Mutating a minibinder against the parathyroid hormone receptor

The target is the parathyroid hormone/parathyroid hormone-related peptide receptor, and the starting design is a helical minibinder of 78 residues. Every structure and binding effect here, however plausible, is computed rather than measured.

Target sequence: GDDVMTKEEQIFLLHRAQAQCEKRLKEVLQRPAGRPCLPEWDHILCWPLGAPGEVVAVPCPDYIYDFNHKGHAYRRCDRNGSWELVPGHNRTWANYSECVKFL

Starting binder: MTPEELRKLIDEKVEDERLRRALQRLANGVEVFRKLKAKGDSDAAYVPMRVRILVLMIRFTEVGDYDKIEDAFLELLQ

Here is the predicted structure of the unmutated complex.
């Protein structure tokens, strides 16, 4: 029935989410305010604007049908307005473990 | 890069057995992609998306060096 998302629908919604994320970033860059962590598309979901020192929670995206949609993904915005990095690496940390249990 | 080289890289770089098994299962996605692409099956576009998402989830969440593994997956799924 119409309750089951097809593979084609998932691809479409993912690309639309990416485009919406790029638009959100552009809008934020037009309104300078403090030192926020900027919206960012990480190839999975759009991280929203984060306040310095904030733990940011985003629902696991519904356009991935086999995700745990009751779960959340997390990032931390540091006090300088930078998304927190994985210790010892030059890459952003994010906790996606609630979205897929097989990991 | 070859699928066999990807599997060896996973075994060499990933010490955690749970993560190693997960990544080897994702490497099976390369085989699925090749079969679908050879048939002209429209699902071929979906497999690279799913594999990339799951590799990135591991890369973002887990401590370790996954850059070469991610690059190898992306190369093989083109």
């Amino acid at each position: 029935g119409d309750d089951v998302m097809t593979k084609e629908e998932q691809i479409f919604l993912l690309h639309r989410a990416q485009a919406q994320c790029e638009k959100r970033l552009k809008e934020v860059l037009q309104r300078p305010a403090g030192r926020p962590c900027l919206p960012e598309w990480d190839h999975i979901l759009c991280w929203p604007l984060g306040a310095p020192g904030e733990v940011v929670a985003v629902p696991c995206p519904d356009y991935i049908y086999d995700f745990n949609h009751k779960g959340h993904a997390y990032r931390r915005c540091d006090r300088n307005g930078s998304w927190e990095l994985v210790p010892g690496h030059n890459r952003t940390w994010a906790n996606y473990s609630e979205c897929v249990k097989f990991l | 890069m070859t699928p066999e080289e990807l599997r060896k890289l996973i075994d060499e770089k990933v010490e955690d057995e749970r993560l190693r098994r997960a990544l080897q299962r994702l490497a099976n996605g390369v085989e699925v992609f090749r079969k679908l692409k050879a048939k002209g099956d429209s699902d071929a576009a979906y497999v690279p998306m799913r594999v990339r998402i799951l590799v990135l989830m591991i890369r973002f969440t887990e401590v370790g060096d996954y850059d070469k593994i991610e690059d190898a997956f992306l190369e093989l799924l083109q």

The binder sits mainly on its third helix. Its Tyr46 and Met49 meet the target helix carrying Lys7, Ile11 and Leu14, and its Arg50 forms a salt bridge with target Asp66. Binder Ile53, Leu54, Met57 and Phe60 cover a hydrophobic surface that includes target Ile44, Phe67, Tyr96 and Val100. The end of the helix and the following loop hydrogen-bond to target Arg91, Ala94 and Tyr96, while the second helix reaches the target's C-terminus.

The first design mutates arginine 52 to glutamate in the third helix, and is predicted to be deleterious. The arginine lies against target His43 and hydrogen-bonds to it. The mutant cannot be placed reliably on the target, so the glutamate's contacts and the cause of the setback are uncertain. The starting design remains the current lead.

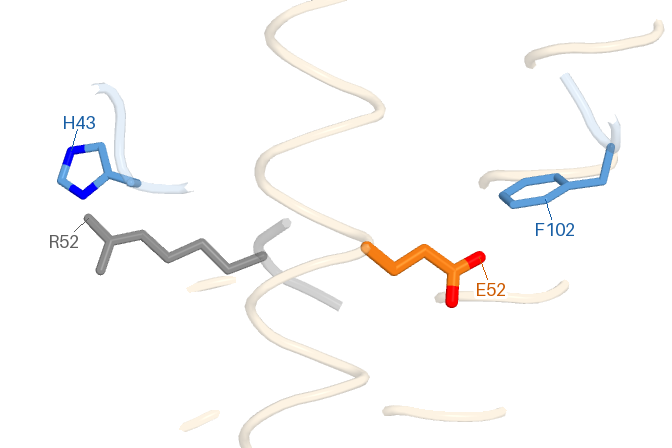
Arginine 52 (old side chain, gray) to glutamate (new, orange), overlaid on the earlier design's pose, with target His43 and Phe102 in blue. In every panel, a dashed line is a polar contact in that particular model; the discussion ignores those that don't recur across predictions.

Mutating methionine 57 to alanine, further along that helix, is predicted to be beneficial. Alanine keeps the contacts with target Phe67 and Tyr96 and gives up target Val100. Binder Leu54 gains packing against target Asp66, Phe67 and Leu103, although binder Arg52 leaves target His43. A smaller side chain may let the helix settle more comfortably. This design becomes the current lead.

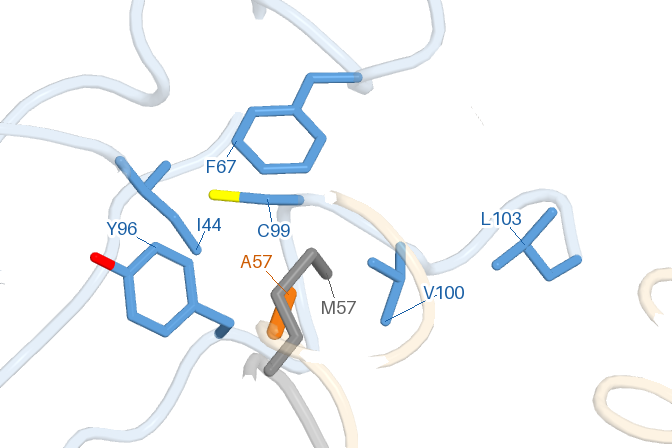
Methionine 57 to alanine, with target Ile44, Phe67, Tyr96 and Val100.

With arginine 59 to methionine, near the helix's end, predicted binding is much stronger. The arginine presses against target Arg91, bringing two positive charges together. Methionine drops that side-chain contact but keeps the backbone hydrogen bond to the same residue, so relief of repulsion is the likely explanation. Met59 joins Ala57 in the current lead.

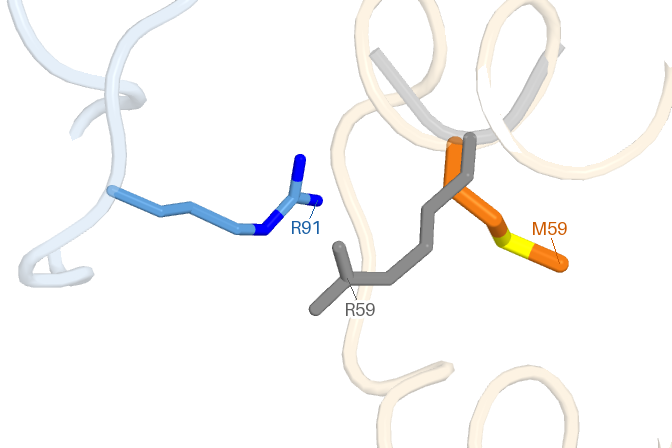
Arginine 59 to methionine, beside target Arg91.

The next design pairs methionine 59 to aspartate with aspartate 67 to tryptophan, and the modelled interface deteriorates sharply. An acid might seem suited to target Arg91, yet Asp59 makes no lasting contact, and the backbone hydrogen bond is lost. Trp67, in the fourth helix, rests on target His89, but binder Phe60 and Thr61 lose backbone bonds to target Ala94 and Trp93, respectively. The blame cannot be divided between the mutations, and neither is kept.

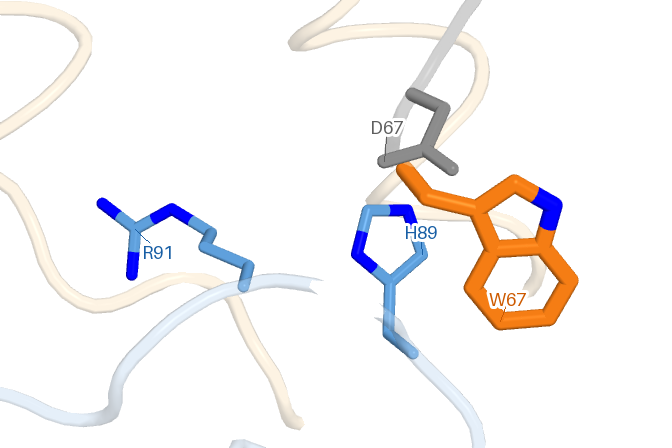
Aspartate 67 to tryptophan, with target His89 and Arg91.

Arginine 25 to leucine, in the second helix, is predicted to be neutral. Neither side chain touches the target consistently here, which probably explains why removing the charge matters so little. The current lead keeps Arg25.

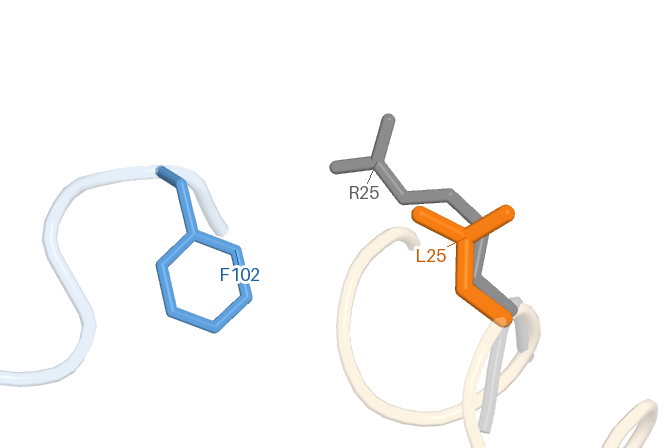
Arginine 25 to leucine, with target Phe102.

Changing valine 63 to glutamine, in the loop after the third helix, leaves predicted binding about the same. Both residues lean on target Val86, suggesting that this contact tolerates a longer, polar side chain without profiting from it. Valine stays.

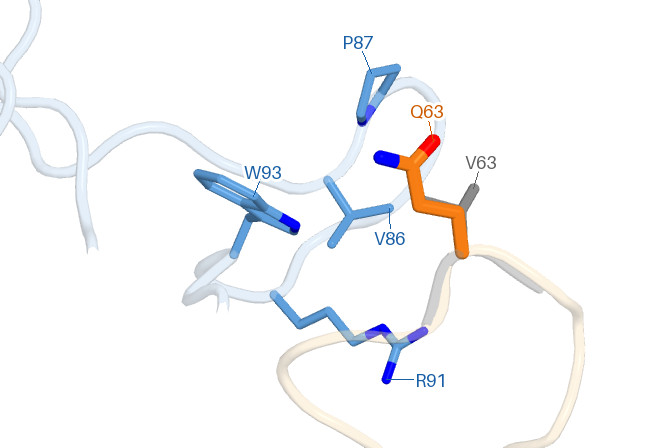
Valine 63 to glutamine, with target Val86, Pro87, Arg91 and Trp93.

Combining phenylalanine 60 to isoleucine with glycine 64 to asparagine is predicted to be strongly deleterious. Phe60 spans target Asp42, Ile44, Ala94 and Tyr96, whereas isoleucine reaches only the latter pair. Binder residues 60 and 61 both lose their backbone-to-backbone bonds with target Ala94. In the loop, Asn64 lacks even glycine's faint contact with target His89 and Arg91. An underfilled pocket, a strained loop or both could be responsible, and the pair is dropped.

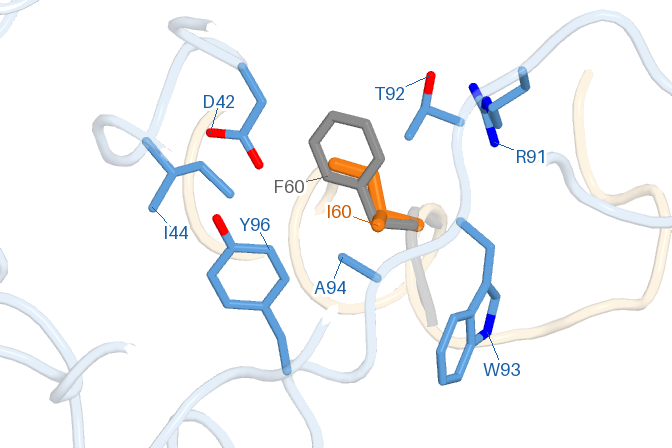
Phenylalanine 60 to isoleucine, with target Asp42, Ile44, Ala94 and Tyr96.

For leucine 19 to methionine, in the second helix, predicted binding is weaker. Leucine has no stable contact with the target, while methionine reaches target Leu103, as does binder Arg18. These added contacts do not explain the result. The current lead is unchanged.

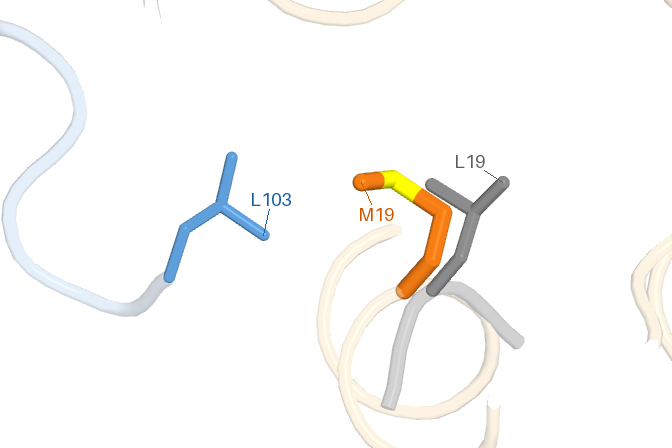
Leucine 19 to methionine, with target Leu103.

When isoleucine 58 to valine accompanies phenylalanine 60 to tyrosine, both in the third helix, the modelled interface improves. Residue 58 only grazes target Val100 and Leu103 in either form. Tyr60 preserves phenylalanine's contacts and adds a hydrogen bond to the backbone of target Asp42, presumably through its hydroxyl. Binder Arg25 and Leu26 also gain contact with target Leu103, and binder Leu54 with target Phe102. The new bond is an appealing explanation, but neither mutation is tested alone. Both enter the current lead.

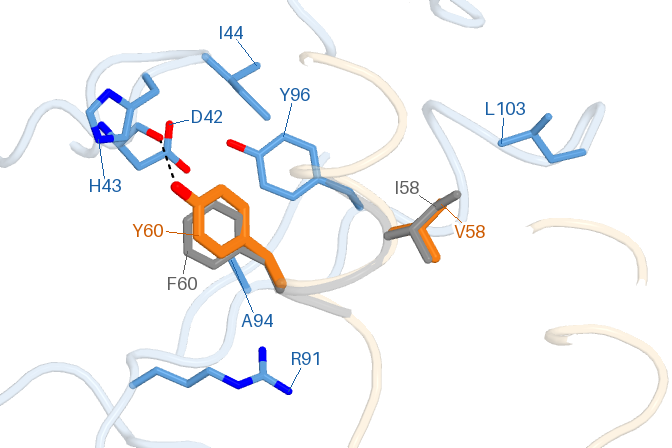
Phenylalanine 60 to tyrosine and isoleucine 58 to valine, with target Asp42, Ile44, Ala94, Tyr96 and Leu103.

Valine 63 to proline is predicted to be deleterious. In the current lead, this loop valine nestles against target Val86 and Pro87, while proline merely brushes the former. The binder's second helix also trades contacts with target Leu103 for target Phe102. Since glutamine is tolerated here in an earlier design, proline's constrained backbone may be the difficulty. Val63 is retained.

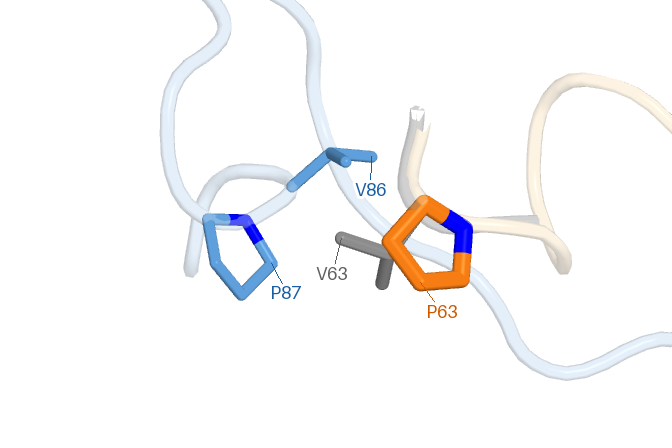
Valine 63 to proline, with target Val86 and Pro87.

A design carrying lysine 39 to arginine together with valine 63 to proline gives weaker predicted binding than the current lead. Residue 39, in the second helix, makes no regular target contact either way. Proline again loses most of valine's packing, and binder Tyr46 loses a hydrogen bond to target Gln10. The result resembles proline alone, with no sign of rescue by arginine, and neither mutation is carried forward.

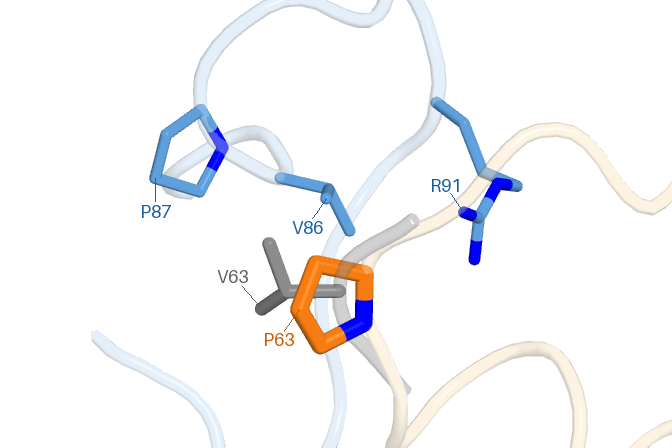
Valine 63 to proline, with target Val86, Pro87 and Arg91.

Aspartate 71 to glutamate, in the fourth helix, is predicted to be neutral. The charge is conserved, and neither residue engages the target. A salt bridge appears between binder Glu70 and target Arg91 without evident benefit, and the current lead stands.

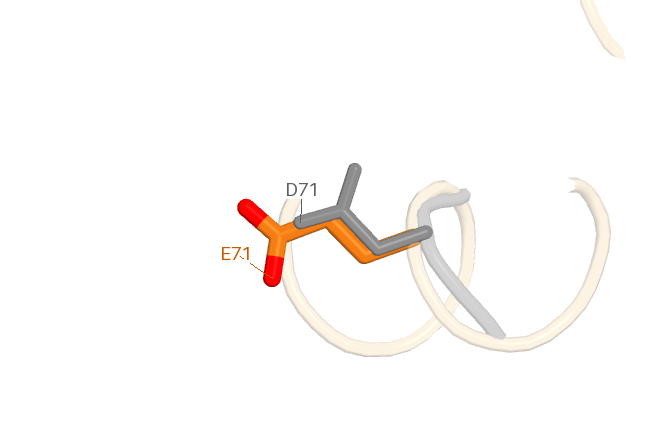
Aspartate 71 to glutamate, with no target residue near enough to draw.

With arginine 25 to proline and aspartate 65 to threonine, predicted binding is much weaker. Binder residues 25 and 26 both lose their packing against target Leu103, plausibly because proline, lacking an amide hydrogen, distorts the second helix. In the loop, residue 65 swaps a glancing contact with target His89 for one with target Arg91, and binder Val63 comes off target Val86. Either mutation could contribute, and both are discarded.

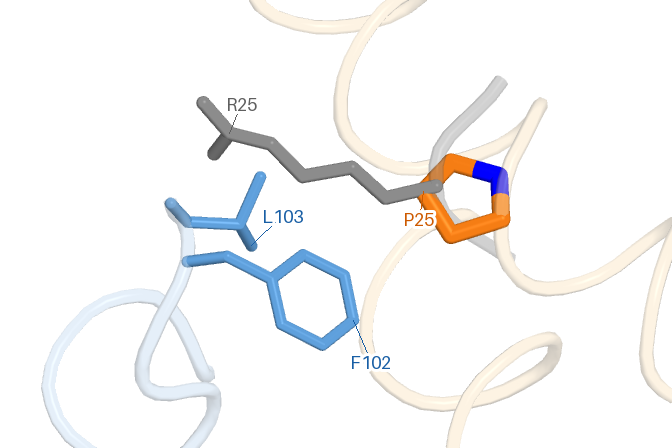
Arginine 25 to proline, with target Phe102 and Leu103.

Mutating glutamate 70 to phenylalanine, in the fourth helix, makes little difference to predicted binding. Neither residue holds a contact with the target, so the ring appears to have nothing to bury against. New contacts elsewhere, including a hydrogen bond from binder Asp67 to target His89, bring no net gain. Glu70 stays.

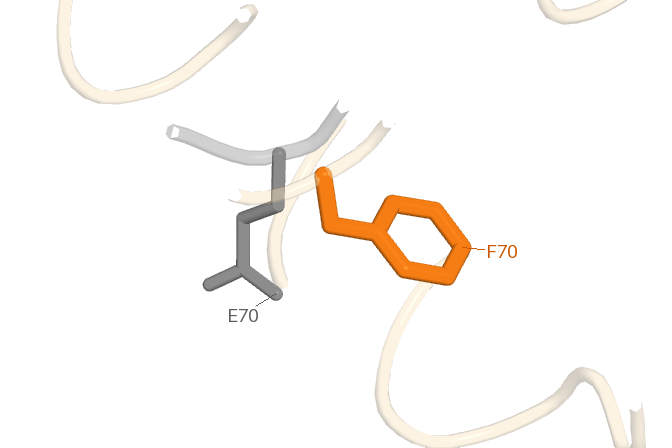
Glutamate 70 to phenylalanine, with no target residue within drawing range.

Arginine 34 to lysine, in the second helix, is predicted to be neutral. The exchange preserves a positive charge at a position with no persistent target contact. Binder Arg25 slips off target Leu103 at no apparent cost, and the current lead remains.

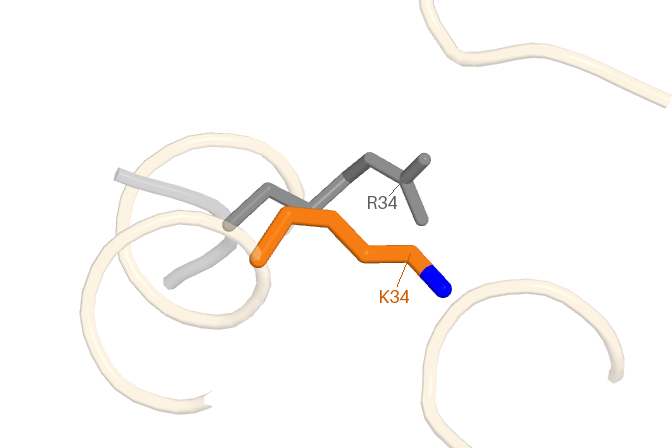
Arginine 34 to lysine, with no target residue close enough to show.

With threonine 61 to asparagine plus glycine 64 to asparagine, the modelled interface deteriorates greatly. Thr61, at the end of the third helix, hydrogen-bonds to target Trp93, Ala94 and Tyr96 and touches target Asn95, whereas Asn61 merely rests against target Trp93. Gly64's backbone bonds to target His89 and Arg91 vanish too. Threonine's short reach and glycine's backbone freedom may both support this network, but their shares cannot be separated. Neither mutation is kept.

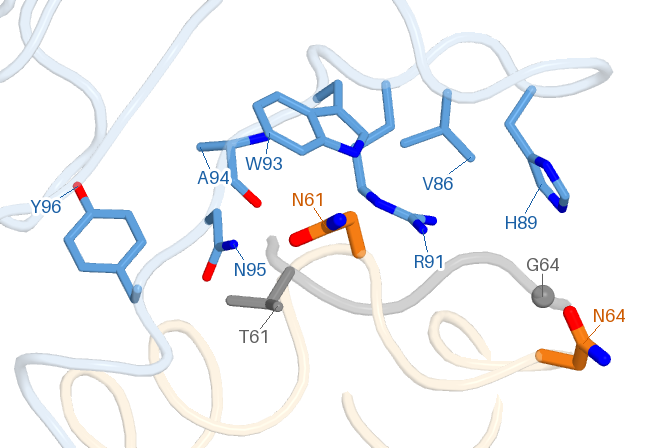
Threonine 61 to asparagine and glycine 64 to asparagine, with target His89, Arg91, Trp93, Ala94, Asn95 and Tyr96.

Alanine 57 to isoleucine is predicted to be deleterious. The larger residue keeps target Phe67 and Tyr96 and adds target Ile44 and Val100. However, binder Ile53 loses target Phe67, and binder Ala22 and Leu26 lose target Leu103. Alanine outperforms both methionine and isoleucine, suggesting that bulk here disturbs the surrounding fit. Ala57 is retained.

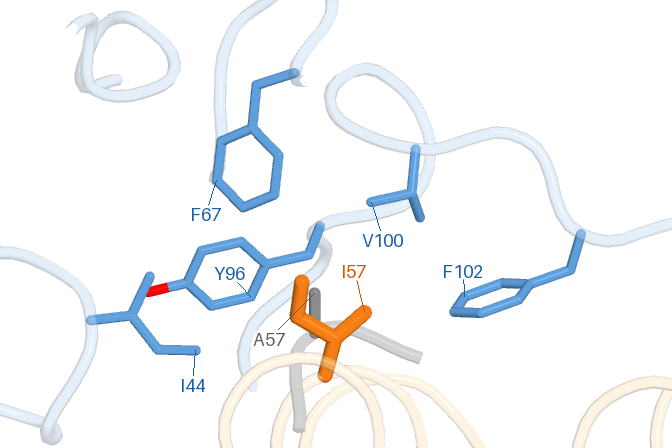
Alanine 57 to isoleucine, with target Ile44, Phe67, Tyr96, Val100 and Phe102.

The best design overall carries methionine 57 to alanine, isoleucine 58 to valine, arginine 59 to methionine and phenylalanine 60 to tyrosine. Its interface is modelled with confidence, and its predicted binding is much stronger than that of the starting design.

Final binder: MTPEELRKLIDEKVEDERLRRALQRLANGVEVFRKLKAKGDSDAAYVPMRVRILVLAVMYTEVGDYDKIEDAFLELLQ

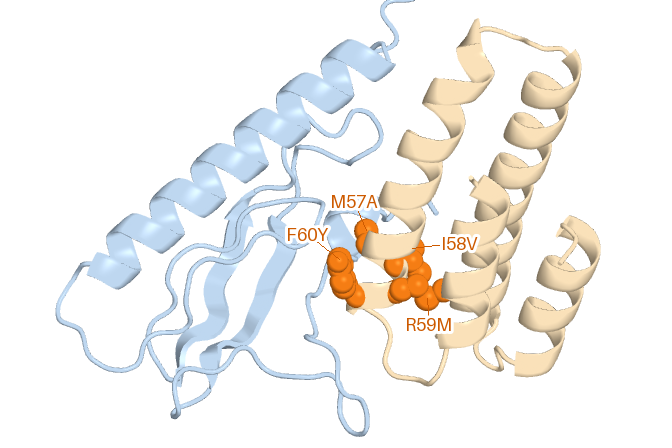
The final complex, with the target pale blue, the binder pale orange and the side chains that differ from the start as orange spheres.

Against this target, the predictions favor a helix with hydrophobic side chains at binder positions 53 and 54 and a small one at 57, facing the patch around target Phe67. They favor an aromatic residue at 60, where tyrosine can also bond to the backbone of target Asp42, and an uncharged residue such as methionine at 59, beside target Arg91. Binder Thr61 and Gly64 support the adjoining hydrogen-bond network, although the evidence at 60, 61 and 64 comes from paired mutations. Valine or glutamine serves at 63. Binder Tyr46, Met49 and Arg50 extend the interface, and binder Ala22 and Leu26 cover target Leu103, but alternatives there are untested.

The predictions argue against a positive charge at 59, bulk at 57, proline at 63 and probably within the second helix, and changes that disturb the backbone bonds from 59 to 64. Mutations away from the interface offer little, and extra contacts alone do not ensure stronger predicted binding.